# Fitting a helical minibinder to mitochondrial presequence protease

This site on mitochondrial presequence protease from Botryosphaeriales places charged side chains close to prolines, alanine and tyrosine rings. The chemical problem is that covering nonpolar surface is generally favorable, while stripping water from the neighboring charges is costly.

Target sequence: MLPTLSDVPTHHPDCCLSLSNSLFSTLSQILSPSKGPVLSIGAGSGLLEAILGSRDPIRTVEGVEVNSSVNKYLPEESSFVVGGTWDLCPRARDASVWVFVYPRVPALVERYFETFGQARLELAVFLGPKADWADFQCAFRVPGFTNAEIVEDCGLVPYEVMAVIRKEQADK

Starting 74-residue binder: SKEERQKELEKMRKDFLEVIREEYKDKLSEEELNKLLSEVAKEFDKIFERVIDSGLGKHELYRQAYEAAKKLLQ

Co-folded model of the target and the binder:
């Protein structure tokens, strides 16, 4: 059963990221130009992803994790498990949106962008601690994408941050 | 290992202190800010050990450290 959210960002035991109605309204706005599948890399229990899918039921929302036992909220067909911490989920090739929630390893994020970033990706989102962002911002400097933009007033607690890059078309 | 844990603590403390510095650099004098950062660093280390001993996640560490910083200002 999905929790009831409020306007106050709150941590649920099943999700590292604080959750609020404002967070999901902001995510909905950010995702709206990109109609393809969302892949959440590091989905954990799948709580954030299940809430996202419940608010936009025609959109495909999938999650990736290394430990099959942690998924509680995503249906089996939407939850993918990779064999090890350096393995990339091939679903990333088909997704239009990637969401990295509390990622642990900047080099793995870089590998996703290097391997699949030029396929179908239109939008990538970092959601995690402000203290971690400095470690990940170089990975989010992707050829053909905008510089990372920090989304203000996005419904996270003050020590968390939402950063976004978008595919752009080079003009001559 | 204990060495890896200690290095992780030192890195996380440094990164967190930079977040606090950026938030308050325009609100406090440099002397006030340095005093705040020194006290926050001490609280961060206590919270880190407590969070690890309790098996809680990184978000709880940052939550408690951020609240400790706010209390030091009030």
């Amino acid at each position: 059963m999905l929790p009831t959210l409020s306007d106050v960002p709150t941590h649920h035991p099943d999700c590292c990221l604080s959750l609020s109605n404002s967070l999901f309204s902001t995510l909905s706005q950010i995702l709206s130009p990109s109609k393809g599948p969302v892949l959440s890399i590091g989905a954990g229990s799948g709580l954030l992803e299940a809430i996202l899918g419940s608010r936009d039921p025609i959109r495909t929302v999938e999650g990736v994790e290394v430990n099959s036992s942690v998924n509680k909220y995503l249906p089996e067909e939407s939850s993918f498990v990779v064999g090890g911490t350096w393995d990339l989920c091939p679903r990333a090739r088909d997704a239009s949106v990637w969401v990295f929630v509390y990622p642990r390893v900047p080099a793995l994020v870089e590998r996703y962008f290097e391997t699949f970033g030029q396929a179908r990706l239109e939008l990538a989102v970092f959601l995690g601690p402000k203290a971690d962002w400095a470690d990940f911002q170089c990975a989010f400097r992707v050829p053909g994408f905008t510089n990372a933009e920090i989304v203000e007033d996005c419904g996270l607690v003050p020590y968390e941050v939402m950063a976004v890059i978008r595919k752009e078309q080079a003009d001559k | 290992s204990k060495e890896e844990r200690q290095k992780e603590l030192e890195k996380m403390r440094k990164d967190f202190l930079e977040v606090i510095r950026e938030e308050y650099k325009d609100k406090l004098s440099e002397e006030e800010l340095n005093k705040l950062l020194s006290e926050v660093a001490k609280e961060f280390d206590k919270i880190f050990e407590r969070v690890i001993d309790s098996g809680l996640g990184k978000h709880e560490l940052y939550r408690q450290a951020y609240e400790a910083a706010k209390k030091l200002l009030q």

All structures and binding effects here are computed, not measured. The target presents Lys130, Ala131, Asp132 and Asp135 on helical structure, Pro129 on a strand, and His11, Cys16, Tyr102, Pro158 and Tyr159 on loops. The binder faces them with helices 1 and 3. Substitutions always belong to the binder, and each variant is compared with the parent sequence, meaning the best design so far.

## The surface from Ala131 to Tyr159

The first variant combines D15P, V19L, R63A and Y66F. On binder helix 1, Asp15 and Val19 touch target Ala131, with Val19 also meeting Lys130. On helix 3, Arg63 and Tyr66 lie against target Tyr159, with Tyr66 also covering Pro158. The predicted effect is strongly negative, and no reliable bound arrangement emerges. Proline may disrupt helix 1, though its effect is not isolated.

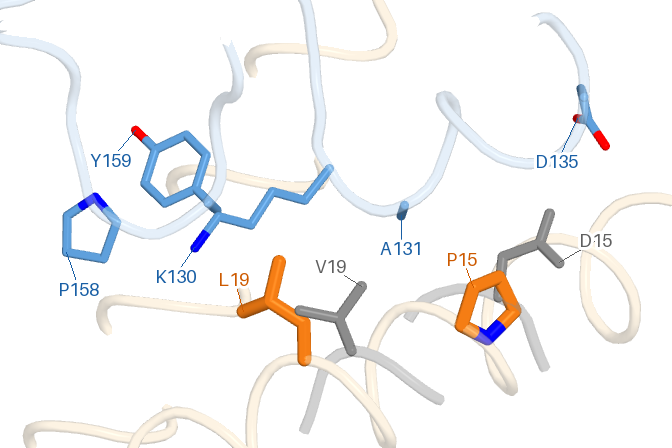
V19L and D15P near target Lys130, Ala131 and Asp135, with old side chains gray, new ones orange and target residues blue. Throughout, dashed lines are the polar contacts of just the one model drawn; the text counts only contacts that most of the models share.

K11E, K58R and R63Q alter the binder's charged contacts: Lys11 forms a salt bridge with target Asp135, Lys58 pairs with Asp132, and Arg63 meets Tyr159. This variant scores below the parent sequence, and its placement is uncertain. Reversing the charge at position 11 plausibly turns attraction into repulsion.

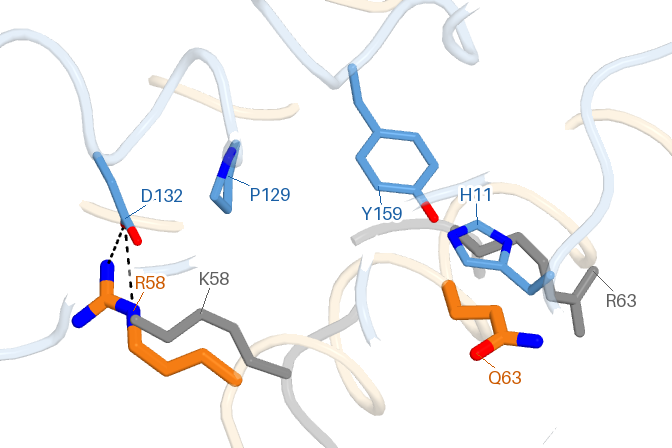
K58R and R63Q with target His11, Asp132 and Tyr159.

V19R, K58R, Y62I and R63K revisit the contacts with target Lys130, Ala131, Asp132 and Tyr159. Binder Tyr62 rests on target Pro129, Ala131 and Tyr159 and hydrogen-bonds to Asp132. The combination scores far below the parent sequence. Without a dependable pose the cause is unclear, although arginine at 19 could be repelled by target Lys130.

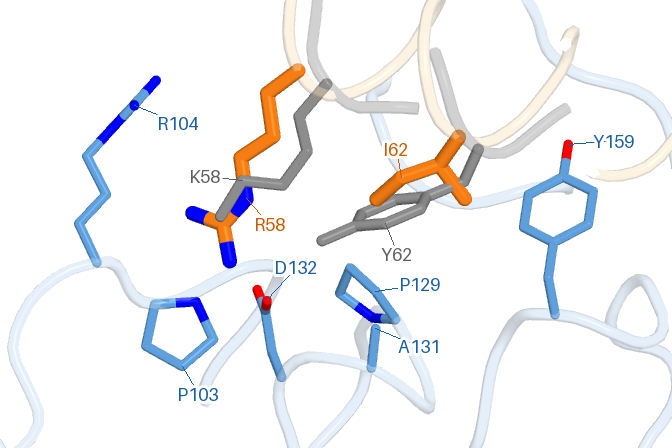
Y62I and K58R, overlaid on the parent pose, near target Pro129, Asp132 and Tyr159.

## The Cys16 and Tyr102 loops and the adjoining surface

H59W changes only the binder histidine lying against target Cys16 and Tyr102. The predicted effect is negative, and the binder cannot be placed confidently. The larger ring may fit poorly where histidine sits.

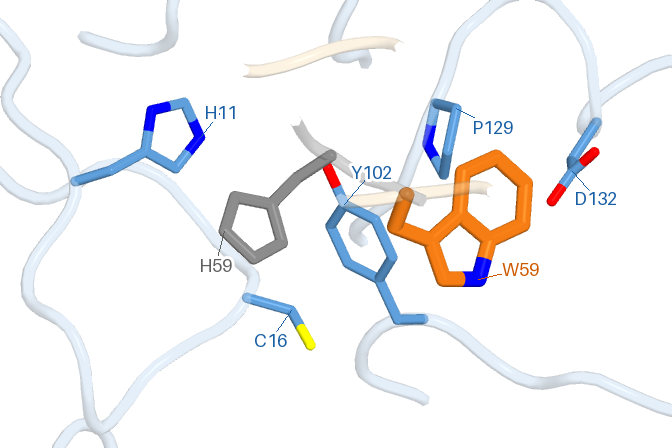
H59W beside target His11, Cys16 and Tyr102.

Next come D15M, V19E, K58Y and R63M, replacing binder residues that touch target Ala131, Lys130, Asp132 and Tyr159. The variant scores below the parent sequence, with no trustworthy geometry. Losing the Lys58 salt bridge is one possible cost among several.

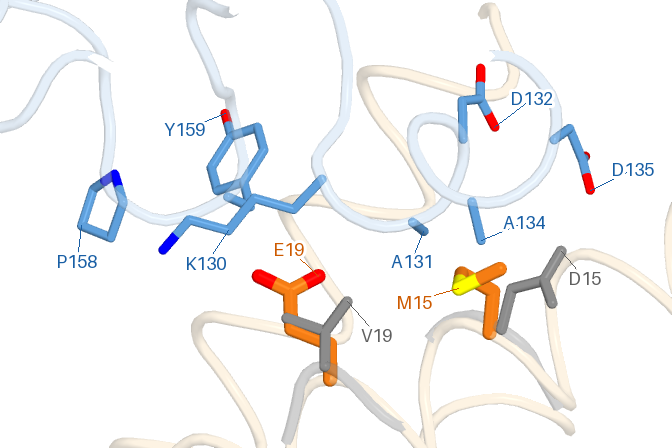
V19E and D15M, overlaid on the parent pose, near target Lys130, Ala131 and Asp135.

F16V and Y62K replace two binder rings: Phe16, which only grazes target Ala131, and Tyr62, which spans Pro129, Ala131 and Tyr159. A large negative effect is predicted. The new contacts are unresolved, but a charged lysine seems a poor match for that largely nonpolar patch.

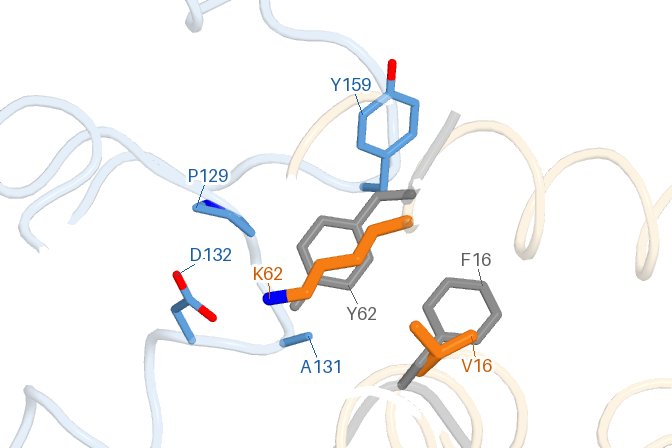
Y62K and F16V, overlaid on the parent pose, with target Pro129, Ala131 and Tyr159.

D15Y, F16M, K58H and Y62R change the same rings, along with binder Asp15 beside target Ala131 and binder Lys58 opposite Asp132. This variant falls far below the parent sequence and has no convincing pose. Charge at 62 is again a suspect, as is the missing lysine at 58.

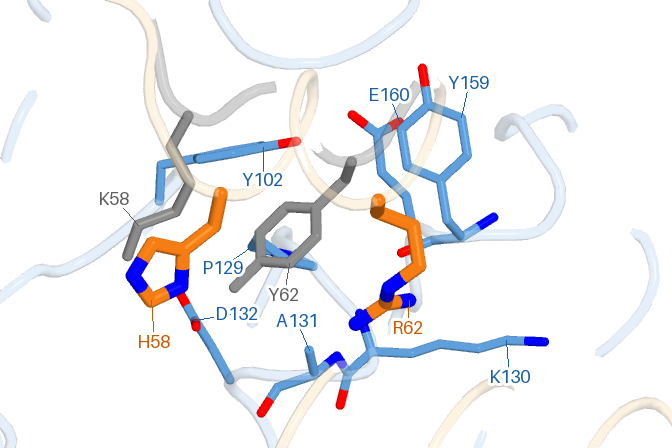
Y62R and K58H, overlaid on the parent pose, near target Tyr102, Asp132 and Tyr159.

H59L puts an aliphatic side chain in place of the histidine against target Cys16 and Tyr102. It scores below the parent sequence. Leu59 touches target His11 instead, and binder Asp15 loses contact with Ala131. Since tryptophan also does worse, histidine's compact, polar ring may particularly suit these loops.

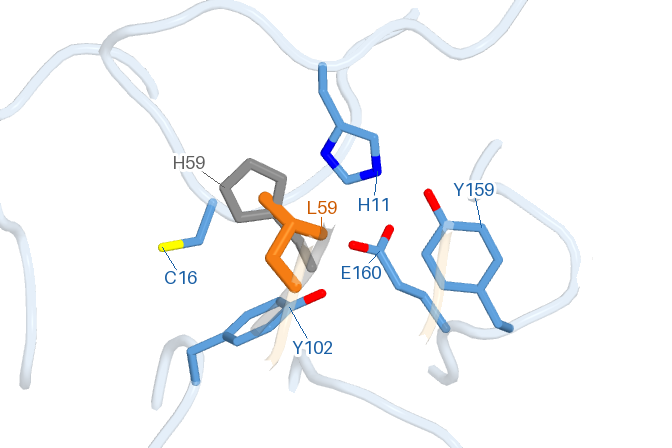
H59L with target His11, Cys16 and Tyr102.

Y62F and R63Y remove the hydroxyl that bonds to target Asp132 and replace the arginine on target Tyr159. The predicted effect is negative. Phe62 keeps the ring contacts, Tyr63 meets target His11, and binder Val19 gains contact with Tyr159. The lost hydrogen bond may matter in this background, but the substitutions are not tested separately.

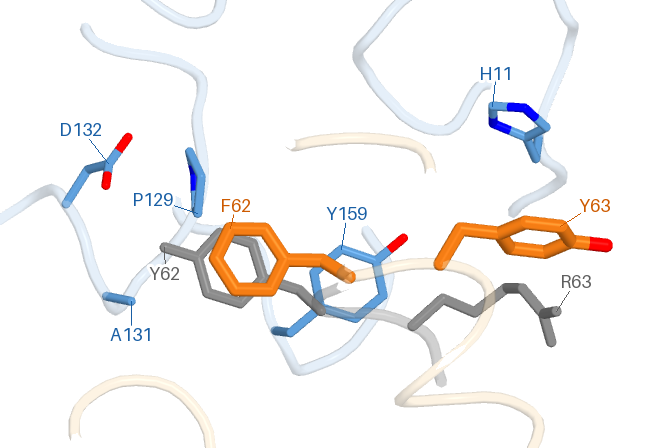
Y62F and R63Y near target His11, Asp132 and Tyr159.

F16A, K58R and R63D affect the light touch on target Ala131, the salt bridge to Asp132 and the contact with Tyr159, respectively. The result lies far below the parent sequence, which is still the starting design. No reliable contacts are available to explain it, though shrinking Phe16 could loosen the binder's own core.

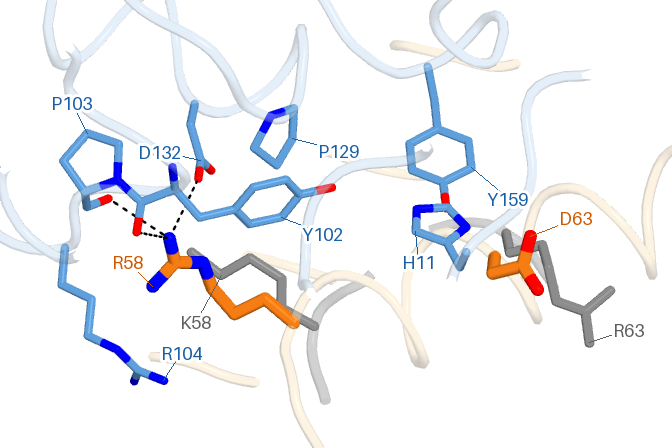
K58R and R63D with target His11, Asp132 and Tyr159.

## Helix 1 opposite Lys130 and Ala131

D15V replaces a binder aspartate that touches target Ala131 and sits near the similarly charged Asp135. The predicted effect is positive, and this variant becomes the parent sequence. Val15 lies against target Lys130 and Ala131, probably relieving repulsion while supplying a compact nonpolar surface.

The surrounding contacts also shift. Binder Phe16 reaches target Tyr159, Val19 moves from Lys130 and Ala131 to Pro158, and Arg63 now meets His11. Binder Tyr62 loses its hydrogen bond to target Asp132, and binder Glu8 approaches the like charge of Asp135.

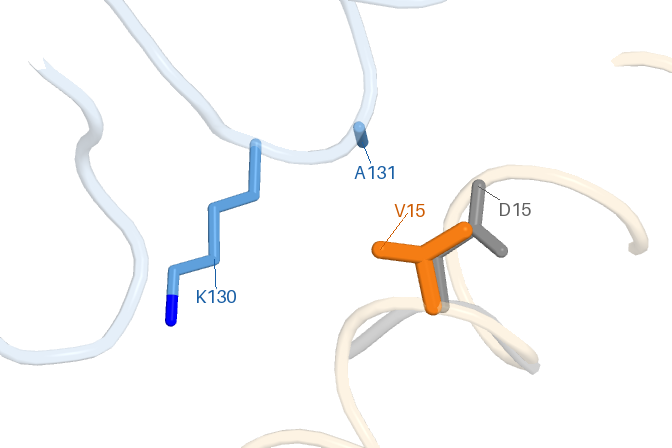
D15V beside target Lys130 and Ala131, with the old binder overlaid on the new pose.

V15W and R63T replace that valine on target Lys130 and Ala131 and the arginine on His11. The variant scores far below the parent sequence and lacks a well-defined pose. Tryptophan may be too bulky here, although threonine, a weak helix former, could contribute.

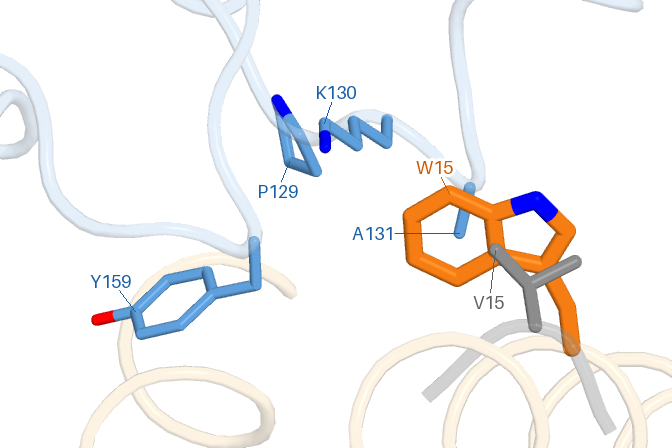
V15W near target Pro129, Lys130 and Ala131.

## Around Asp132, Pro158 and His11

M12Y, Y62F and Y66F arrive together. Binder Met12 only brushes target Ala131, Tyr62 covers Pro129, Ala131 and Tyr159, and Tyr66 covers Pro158 and Tyr159. The variant scores above the parent sequence, and all three substitutions carry forward.

Tyr12 rests on target Ala131 and hydrogen-bonds to Asp132, while both phenylalanines preserve the ring contacts. Binder Lys58 settles against Asp132, and Glu8 is no longer close to Asp135. Unlike in the earlier Y62F variant, the hydroxyl at 62 has no bond to the target left to lose, so removing it may now cost little. No single substitution can be credited, however.

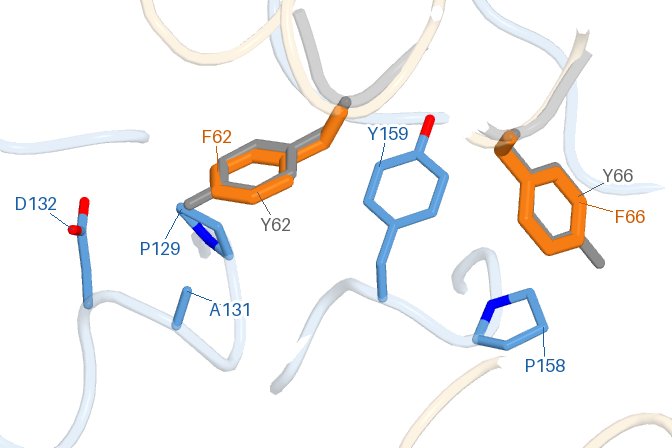
Y62F and Y66F with target Pro129, Asp132, Pro158 and Tyr159.

E23Q and F62L neutralize a binder glutamate against target Pro158 and replace the ring over Pro129, Ala131 and Tyr159. Their predicted effect is positive, so both join the parent sequence. Gln23 stays on Pro158, and Leu62 keeps Pro129 and Tyr159 but leaves Ala131. Binder Lys11 gains a salt bridge to target Asp132, while Lys58 fits less closely against it. A neutral side chain may be easier to bury beside proline, and position 62 evidently need not be aromatic here.

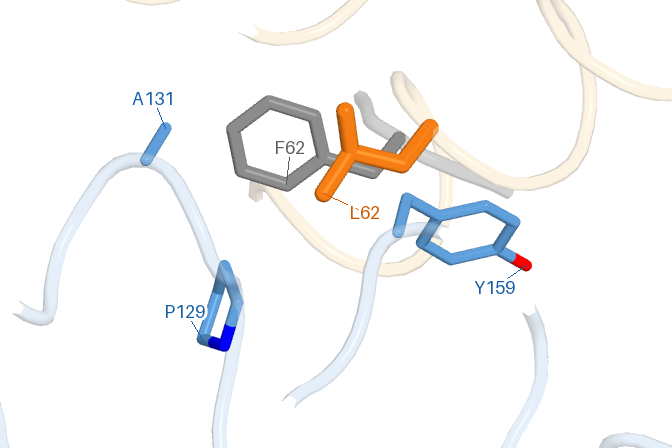
F62L beside target Pro129, Ala131 and Tyr159.

In the variant with K7R, Q23V, R63Y and L73A, the outgoing Gln23 touches target Pro158 and Arg63 touches His11, while Lys7 and Leu73 make no consistent target contact. It scores above the parent sequence, and all four substitutions are kept. Val23 and Tyr63 retain those partners, Arg7 and Ala73 still lack any, and binder Tyr12 adds close contact with target Asp132. Valine may suit the proline ring, and tyrosine the histidine ring. Because R63Y also appears in a lower-scoring variant, its own contribution remains uncertain.

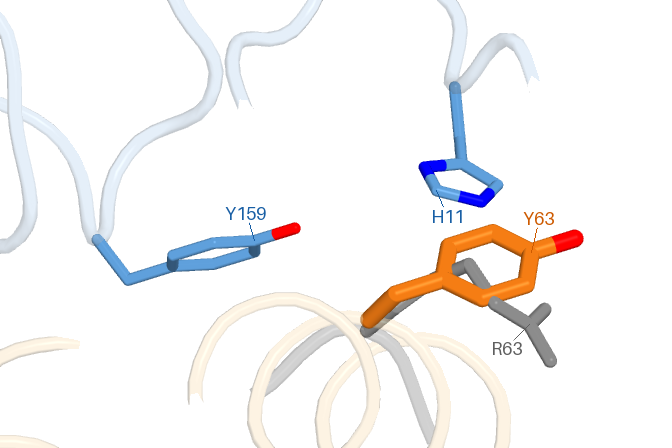
R63Y with target His11 and Tyr159.

## The interface as a whole

That variant is the best overall, scoring far above the starting design with a confidently predicted interface.

Its sequence: SKEERQRELEKYRKVFLEVIREVYKDKLSEEELNKLLSEVAKEFDKIFERVIDSGLGKHELLYQAFEAAKKLAQ

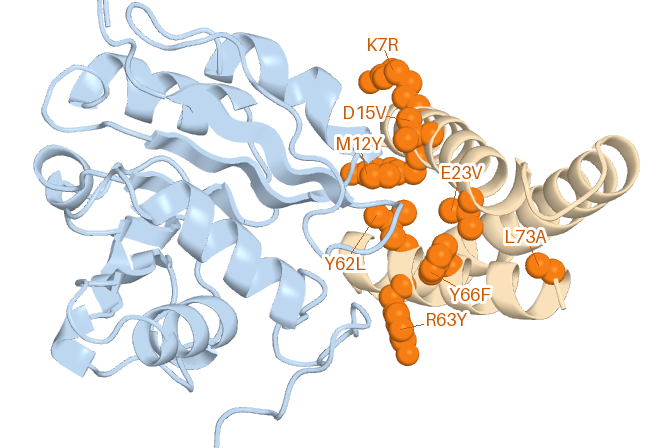
The whole final complex, with the target pale blue, the binder pale orange and side chains that differ from the start as orange spheres.

The predictions favor a nonpolar center. Binder Val15 covers target Lys130 and Ala131, and D15V is the only gain traced to a single substitution. Compact valines at 19 and 23 and phenylalanines at 16 and 66 cover the target's Pro158–Tyr159 loop, while an uncharged, hydrophobic residue at 62 spans Pro129 and Tyr159.

Around that center, they favor lysines at binder positions 11 and 58 for the target's aspartates, and a hydrogen-bond donor such as Tyr12 for Asp132. Histidine is preferred at 59, against target Cys16 and Tyr102, and tyrosine at 63 is accommodated beside His11.

The predictions argue against an acidic residue at 15 and against tryptophan or leucine at 59. More tentatively, since the evidence comes from combined substitutions, they disfavor proline or large rings at 15, charge at 19 or 62, a smaller residue at 16, and replacing either interface lysine.